User: The target is a DUF2004 domain-containing protein from the Chryseobacterium group.

Target sequence: MKIIYYLFLILMLASCSKNSSQPKNDSSMKYFETLNFKNLTDSYISKDINIDGNKISIDLNFENNQPTTKELKNLNQFLDKLSKTVETNDSRIKSEFKSPNENSVKDYITHHLSEISTDELQHLIDVKDKSKTDEVRLLEKLRLKRIGIYPQDNNQYSVFDYTIGEELTQYLIVILTDKEGKIIDITMES

Starting minibinder: SEKEEMIEKLIKVLEEFEKEAEGDPELVKKVSKLAIEVIREGDLEDLEKAYKYVRRQLPRAKS

Predicted complex (target, then binder):
């Protein structure tokens, strides 16, 4: 299956060989195609992107404007895998909620069910849907809002901020990953 | 020392955060109080955690 997919991609690239009219930047990357990473003018770059139909803010946070070739390679690999990392993080939130152990996801849901007014809760979740608990319905409202990337930090490479609504709460579920997208920690932060 | 270097990084990112978040003085007070407490009483691990916490707050304040 994967071999057939790769062969198809190669054929598509060959048939599209004459489509580009703009000069390509050798340092361009997914989501940041117009940015010249070899000649950065800013250490902070932010934009909105779309992942699986959801608008998400993404930011790059450089300590200096001269990332190494290795740091750029790692960033490129991370950005190529970003949609899959989001998928993994979304699944992990669901499995944390179902875990018998105490964790930040359960704490977030319990806190907000007790603190959100009845009126606001009824606008946020469908209390008439008897196929699910209020906890599950609220969990389904927890959405990825922002991805922060720190290309020169090998330990806390990325930050994924989840909220049920920034108008309702200052609290976030925050997933921290390394440069391979491996989850390091999941916390409730404000 | 590593601790002194981390304190300097924390102070620098805190100064940036205070400028970006000036429109939310209660958030500034909360984050600054945490940073000061960690500078006064924290070890290197605590300082690194505080630095990375304030660093994460910076883009949140810009949005």
């Amino acid at each position: 299956m994967k071999i057939i997919y790769y062969l198809f991609l190669i054929l598509m690239l060959a048939s599209c060989s004459k489509n580009s009219s703009q000069p390509k930047n050798d340092s361009s990357m997914k989501y940041f195609e117009t940015l010249n990473f070899k000649n950065l003018t800013d250490s902070y770059i932010s934009k909105d992107i779309n992942i699986d139909g959801n608008k998400i803010s993404i930011d790059l946070n450089f300590e200096n404007n001269q990332p190494t070739t290795k740091e750029l390679k790692n960033l490129n690999q991370f950005l190529d895998k970003l949609s899959k990392t989001v998928e993994t993080n979304d699944s992990r939130i669901k499995s944390e909620f179902k875990s018998p152990n105490e964790n930040s996801v359960k704490d977030y849901i319990t806190h907000h069910l007790s603190e959100i007014s009845t009126d606001e809760l009824q606008h946020l979740i469908d209390v008439k849907d008897k196929s699910k608990t209020d906890e599950v319905r609220l969990l389904e409202k927890l959405r990825l809002k922002r991805i922060g990337i720190y290309p020169q930090d090998n330990n806390q490479y990325s930050v994924f901020d989840y909220t049920i609504g920034e108008e309702l709460t200052q609290y976030l579920i925050v997933i921290l990953t390394d440069k391979e997208g491996k989850i390091i920690d999941i916390t409730m932060e404000s | 020392s590593e601790k002194e270097e981390m304190i300097e990084k924390l102070i620098k990112v805190l100064e940036e955060f205070e400028k970006e978040a000036e429109g939310d003085p209660e958030l500034v007070k909360k984050v600054s109080k945490l940073a000061i407490e960690v500078i006064r009483e924290g070890d290197l691990e605590d300082l690194e955690k505080a630095y990375k916490y304030v660093r994460r707050q910076l883009p949140r304040a810009k949005s």

Advisor: All structures and outcomes here are a model's predictions, plausible but unverified by measurement.

User: What do the binder substitutions K52M, R56L, Q57L and R60E do in the first round?

Advisor: They score far below the starting design, which remains the incumbent. All four sit in helix 3, where K52, R56 and R60 originally form salt bridges with the target acids D153, D161 and E189, and Q57 hydrogen-bonds to the backbone of target S190. The variant has no reliable pose, plausibly because its side chains cannot supply those interactions.

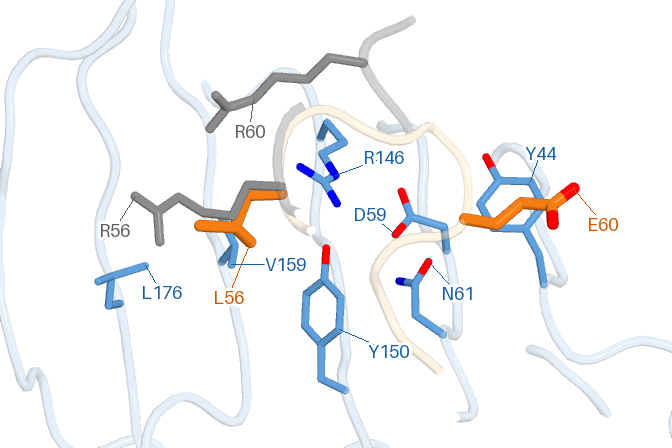
R56L and R60E overlaid on the earlier pose near target R146 and V159, with old side chains gray, new ones orange and target residues blue. Dashes in these pictures mark polar contacts in a single prediction; the text counts only contacts that most of the models share.

User: What about K52Q alone?

Advisor: Computed binding goes down. Glutamine still rests against target Q156, but the lysine's salt bridge to target D153 disappears, which likely explains the drop.

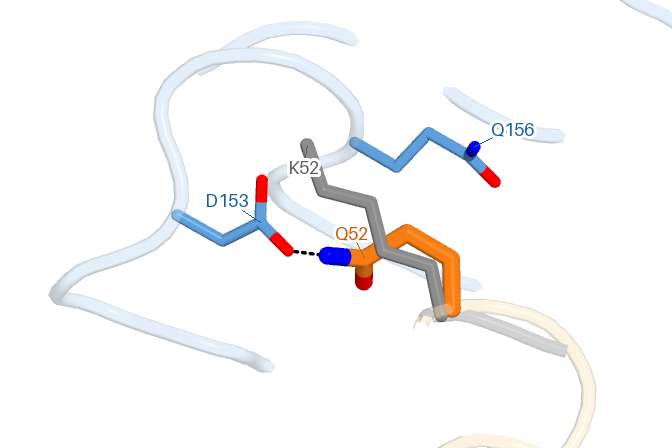
K52Q beside target D153 and Q156, with the old binder overlaid on the new pose.

User: And R56K, P59S, R60I and K62Y?

Advisor: These are expected to hurt greatly. In the incumbent, P59 nestles against target Y44, D59 and R146, and binder K62 also leans on that tyrosine. The variant cannot be placed confidently, and no single substitution can be blamed, but keeping a positive charge at 56 is not enough here.

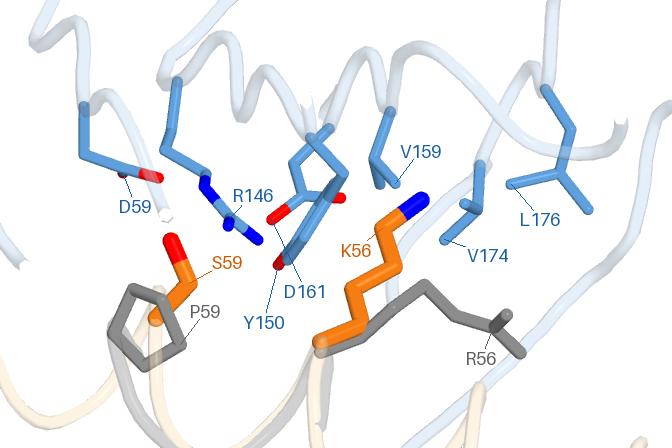
R56K and P59S overlaid on the earlier pose near target D59, R146 and V159.

User: How do K52E, R55A, R56E and R60N fare?

Advisor: They are computed to be strongly unfavorable, with no dependable pose. Four positive charges vanish, including R55, which lies against target Y150 and pairs with target D153. The new glutamates may also repel the target's acids.

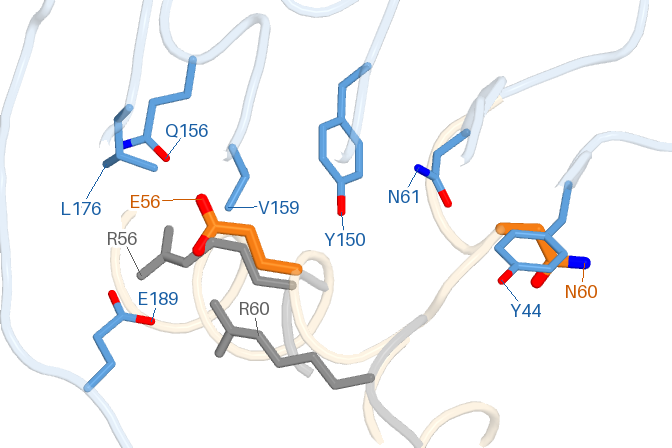
R56E and R60N overlaid on the earlier pose near target Q156 and E189.

User: What does K29A do?

Advisor: It scores about level with the incumbent and is not kept. Neither lysine nor alanine at this helix 2 position makes lasting contact with the target.

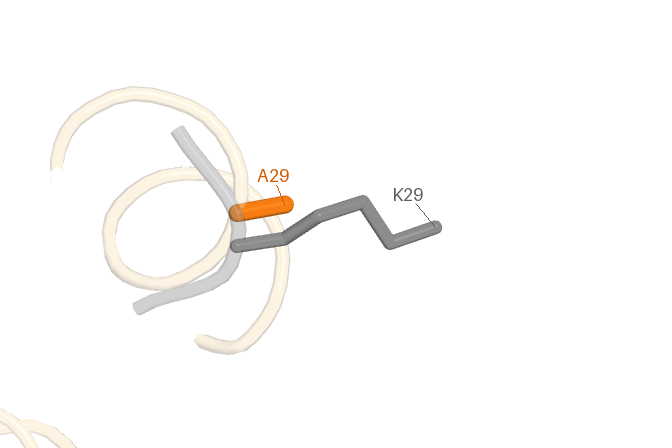
K29A, with no target residue near enough to draw.

User: What about K30E, K52Q, P59E and K62I?

Advisor: Computed binding falls steeply. The original K30, in helix 2, hydrogen-bonds to target S190, but the variant's contacts are uncertain. K52Q alone already scores below this incumbent, and P59E might add repulsion by placing an acid beside target D59.

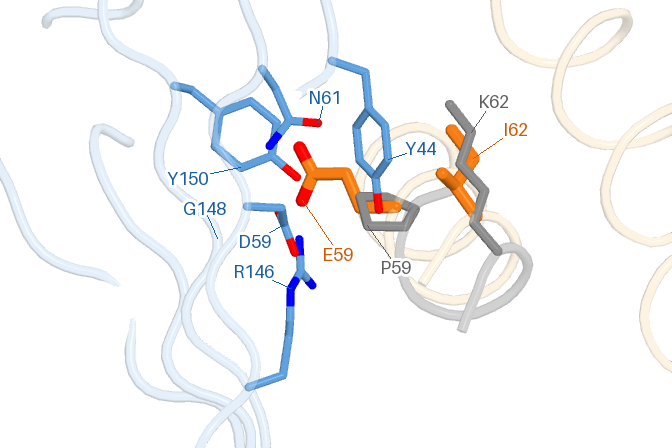
P59E and K62I overlaid on the earlier pose near target Y44 and D59.

User: And K52H, Y53R, R56T and K62L?

Advisor: This set is predicted to diminish binding sharply and yields no trustworthy pose. In the incumbent, Y53 hydrogen-bonds to the backbone of target S190, while R56 reaches target R146, Q156, V159, L176 and E189. Threonine is probably too short to replace that arginine.

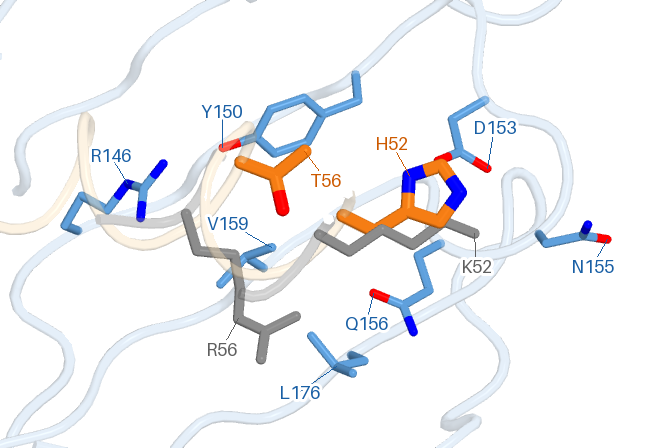
R56T and K52H overlaid on the earlier pose near target D153, Q156 and V159.

User: What happens with K52H, Y53N, P59E and K62I?

Advisor: The variant scores far below the incumbent, and its placement is unresolved. Every helix 3 arginine survives, which suggests that arginines alone cannot hold the interface when the residues facing target D153, S190 and Y44 change together.

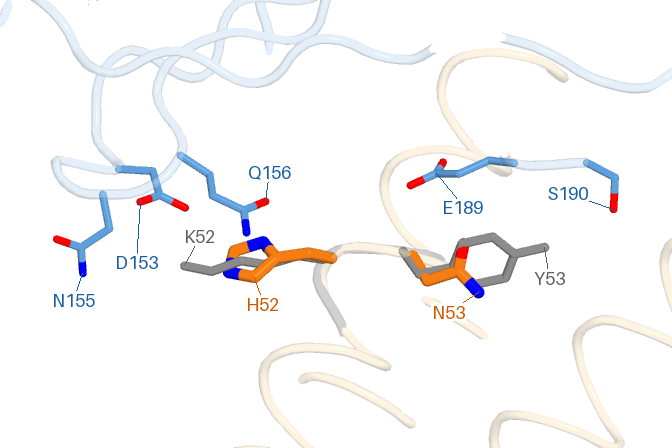
K52H and Y53N overlaid on the earlier pose near target D153 and S190.

User: How about K9F, K52L, R56Q and K62R?

Advisor: They are expected to hurt badly, again without a clear pose. Binder K9, in helix 1, only grazes target E63, so losing the salt bridges from binder positions 52 and 56 seems a likelier cause.

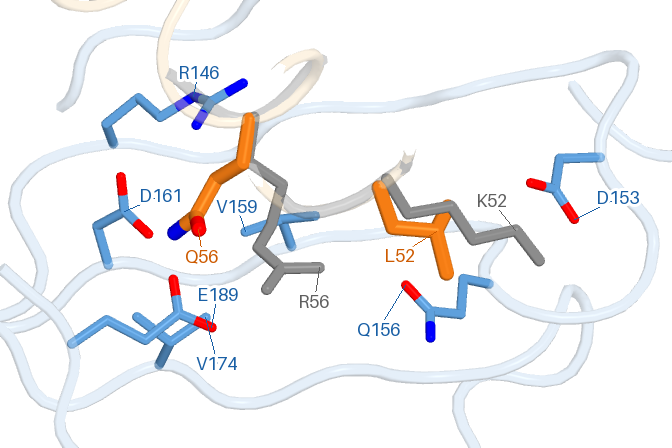
R56Q and K52L overlaid on the earlier pose near target D153 and E189.

User: And K9L, K30R, K52M and R60F?

Advisor: Computed binding goes far down, and no reliable pose emerges. Binder R60 normally lies against target L172 and bridges to D161 and E189. Phenylalanine might preserve the nonpolar contact but cannot pair with those acids, though this round does not isolate its effect.

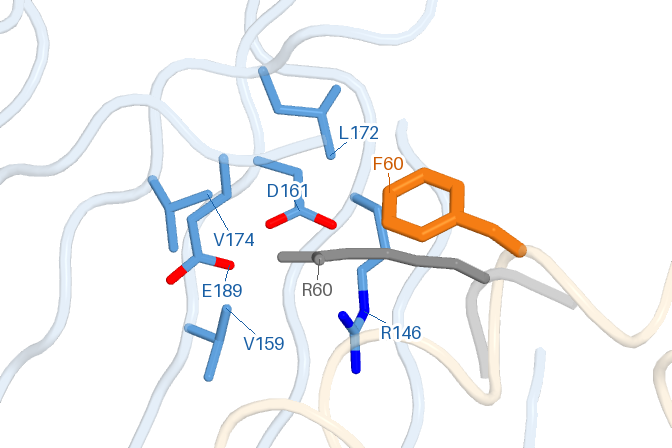
R60F overlaid on the earlier pose near target D161, L172 and E189.

User: What do L27K, K30E, P59A and S63Q do?

Advisor: Together they are predicted to boost binding, and this design becomes the incumbent. Two binder positions that previously held nothing consistently now engage. K27, in helix 2, hydrogen-bonds to the backbone of target S190, and the terminal Q63 hydrogen-bonds to target S57 and D59 while resting against R146. Binder E30 keeps the hydrogen bond to target S190, and A59 only brushes the surface that proline covered.

Elsewhere, binder R55 trades its salt bridge with target D153 for one with E63 and gains a hydrogen bond to the target's N61 backbone. Binder K52 adds packing against D153, while R56 loses its backbone hydrogen bond to target R146. The new polar contacts may drive the gain, but no substitution can be credited alone.

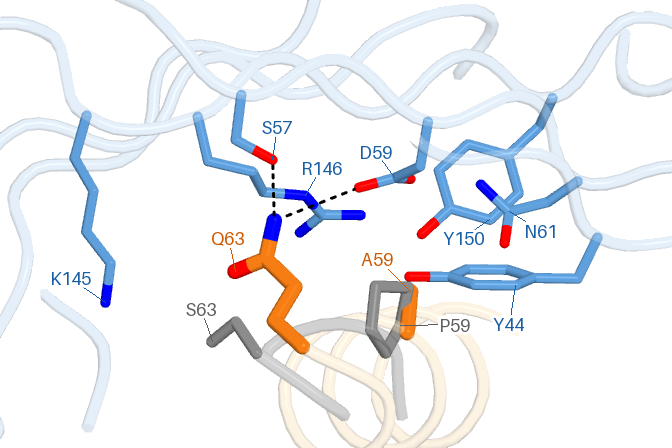
P59A and S63Q near target Y44, S57, D59 and R146.

User: What does reverting with E30K do?

Advisor: Computed binding is essentially unchanged, so E30 stays. Both side chains hydrogen-bond to target S190, suggesting that charge matters little here.

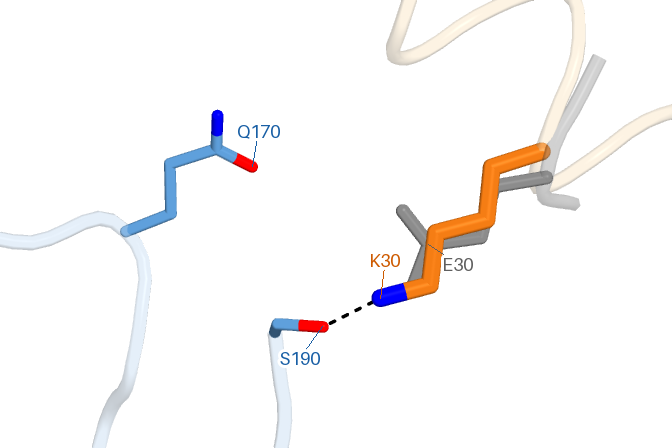
E30K near target Q170 and S190.

User: And R56L by itself?

Advisor: It is computed to be highly unfavorable. Leucine keeps the contact with target V159 but loses the hydrogen bond to Q156 and the salt bridge to E189. Nonpolar packing apparently cannot replace arginine's charged tip.

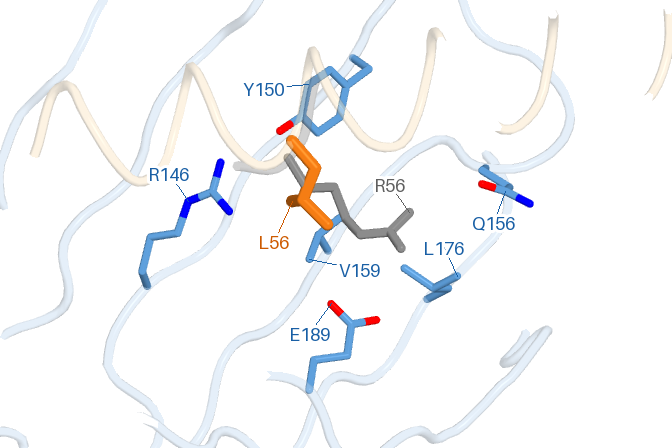
R56L near target Q156, V159 and E189.

User: How do K27L, D43N, A59G and Q63S fare?

Advisor: They are expected to hurt and are not kept. Binder L27 only skims target S190, losing the hydrogen bond. S63 gives up target S57, D59 and R146 for a backbone hydrogen bond to target Y44. Binder G59 touches lightly, loop position 43 stays out of contact, and R60 gains packing against target R146. The loss fits a role for K27 and Q63, though glycine might also loosen helix 3.

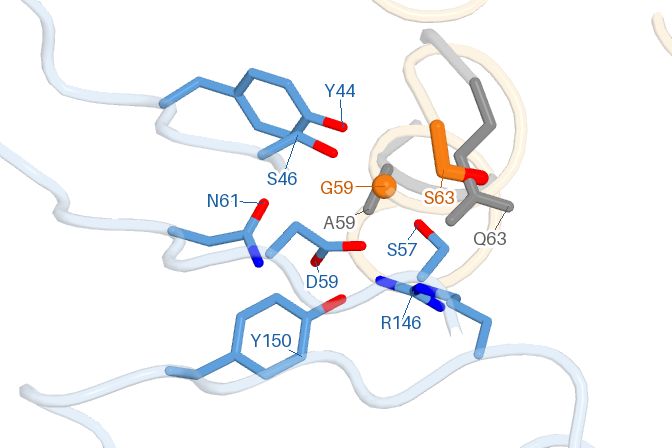
Q63S and A59G near target Y44, S57, D59 and R146.

User: What about R60D?

Advisor: It scores far below the incumbent, which keeps R60. The pose changes, and aspartate finds no stable contact. Although arginine sits near the like-charged target R146, its salt bridges to target D161 and E189 seem to outweigh that cost, and aspartate would likely repel both acids.

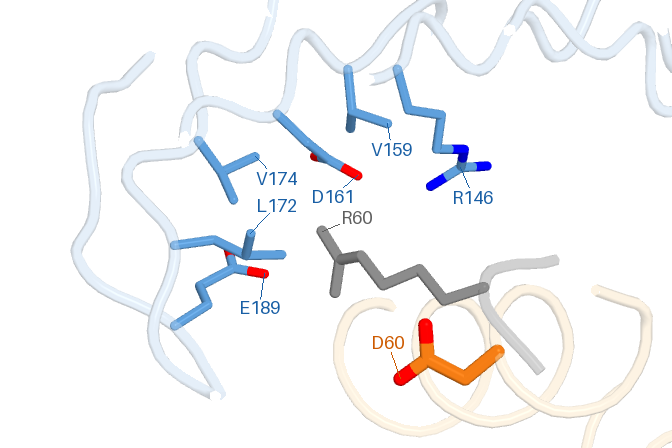
R60D near target R146, D161 and E189.

User: What does K52Q do on this incumbent?

Advisor: It is expected to help, and the variant becomes the incumbent. Glutamine replaces the salt bridge to target D153 with a hydrogen bond, stays against target Q156 and adds a backbone hydrogen bond to it. Binder R56 now also presses against Q156. Q52 makes neither hydrogen bond in the second round, so the intervening substitutions may position it better.

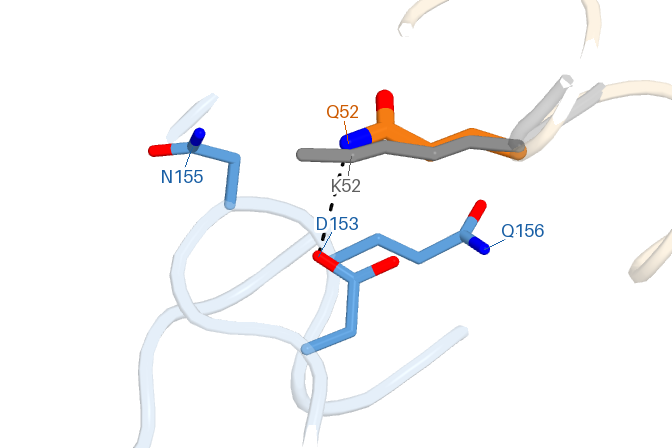
K52Q near target D153, N155 and Q156.

User: Which design is best overall, and what does this target want?

Advisor: The best carries L27K, K30E, K52Q, P59A and S63Q, and scores far above the start with a confidently predicted interface.

Final sequence: SEKEEMIEKLIKVLEEFEKEAEGDPEKVKEVSKLAIEVIREGDLEDLEKAYQYVRRQLARAKQ

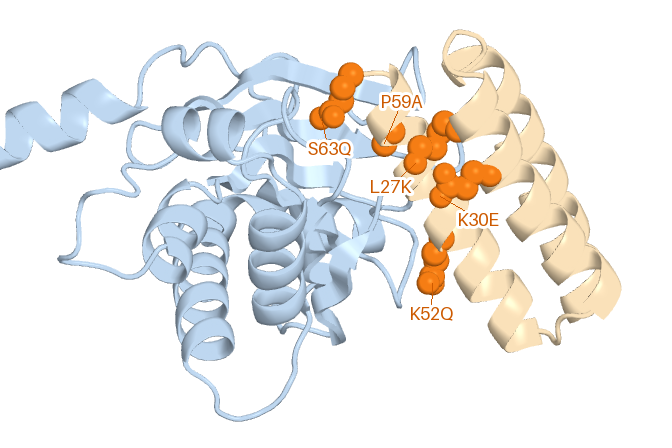
The final complex, with the target pale blue, the binder pale orange and side chains that differ from the start as orange spheres.

The predictions favor arginines at binder positions 56 and 60, pairing with the target's acidic D161 and E189 patch while lying against V159 and L172. Single substitutions support these two most clearly. Binder R55 and K9 add salt bridges to target E63, binder Q57 bonds to the target's S190 backbone, and binder K62 covers target Y44.

Around this core, the predictions favor long hydrogen-bonding side chains on the binder: K27 and Q63, supported only as part of a group, and Q52, favored only in the later background. Binder position 30 accepts either charge. The predictions disfavor leucine at 56, aspartate at 60, and replacing several helix 3 contact residues at once.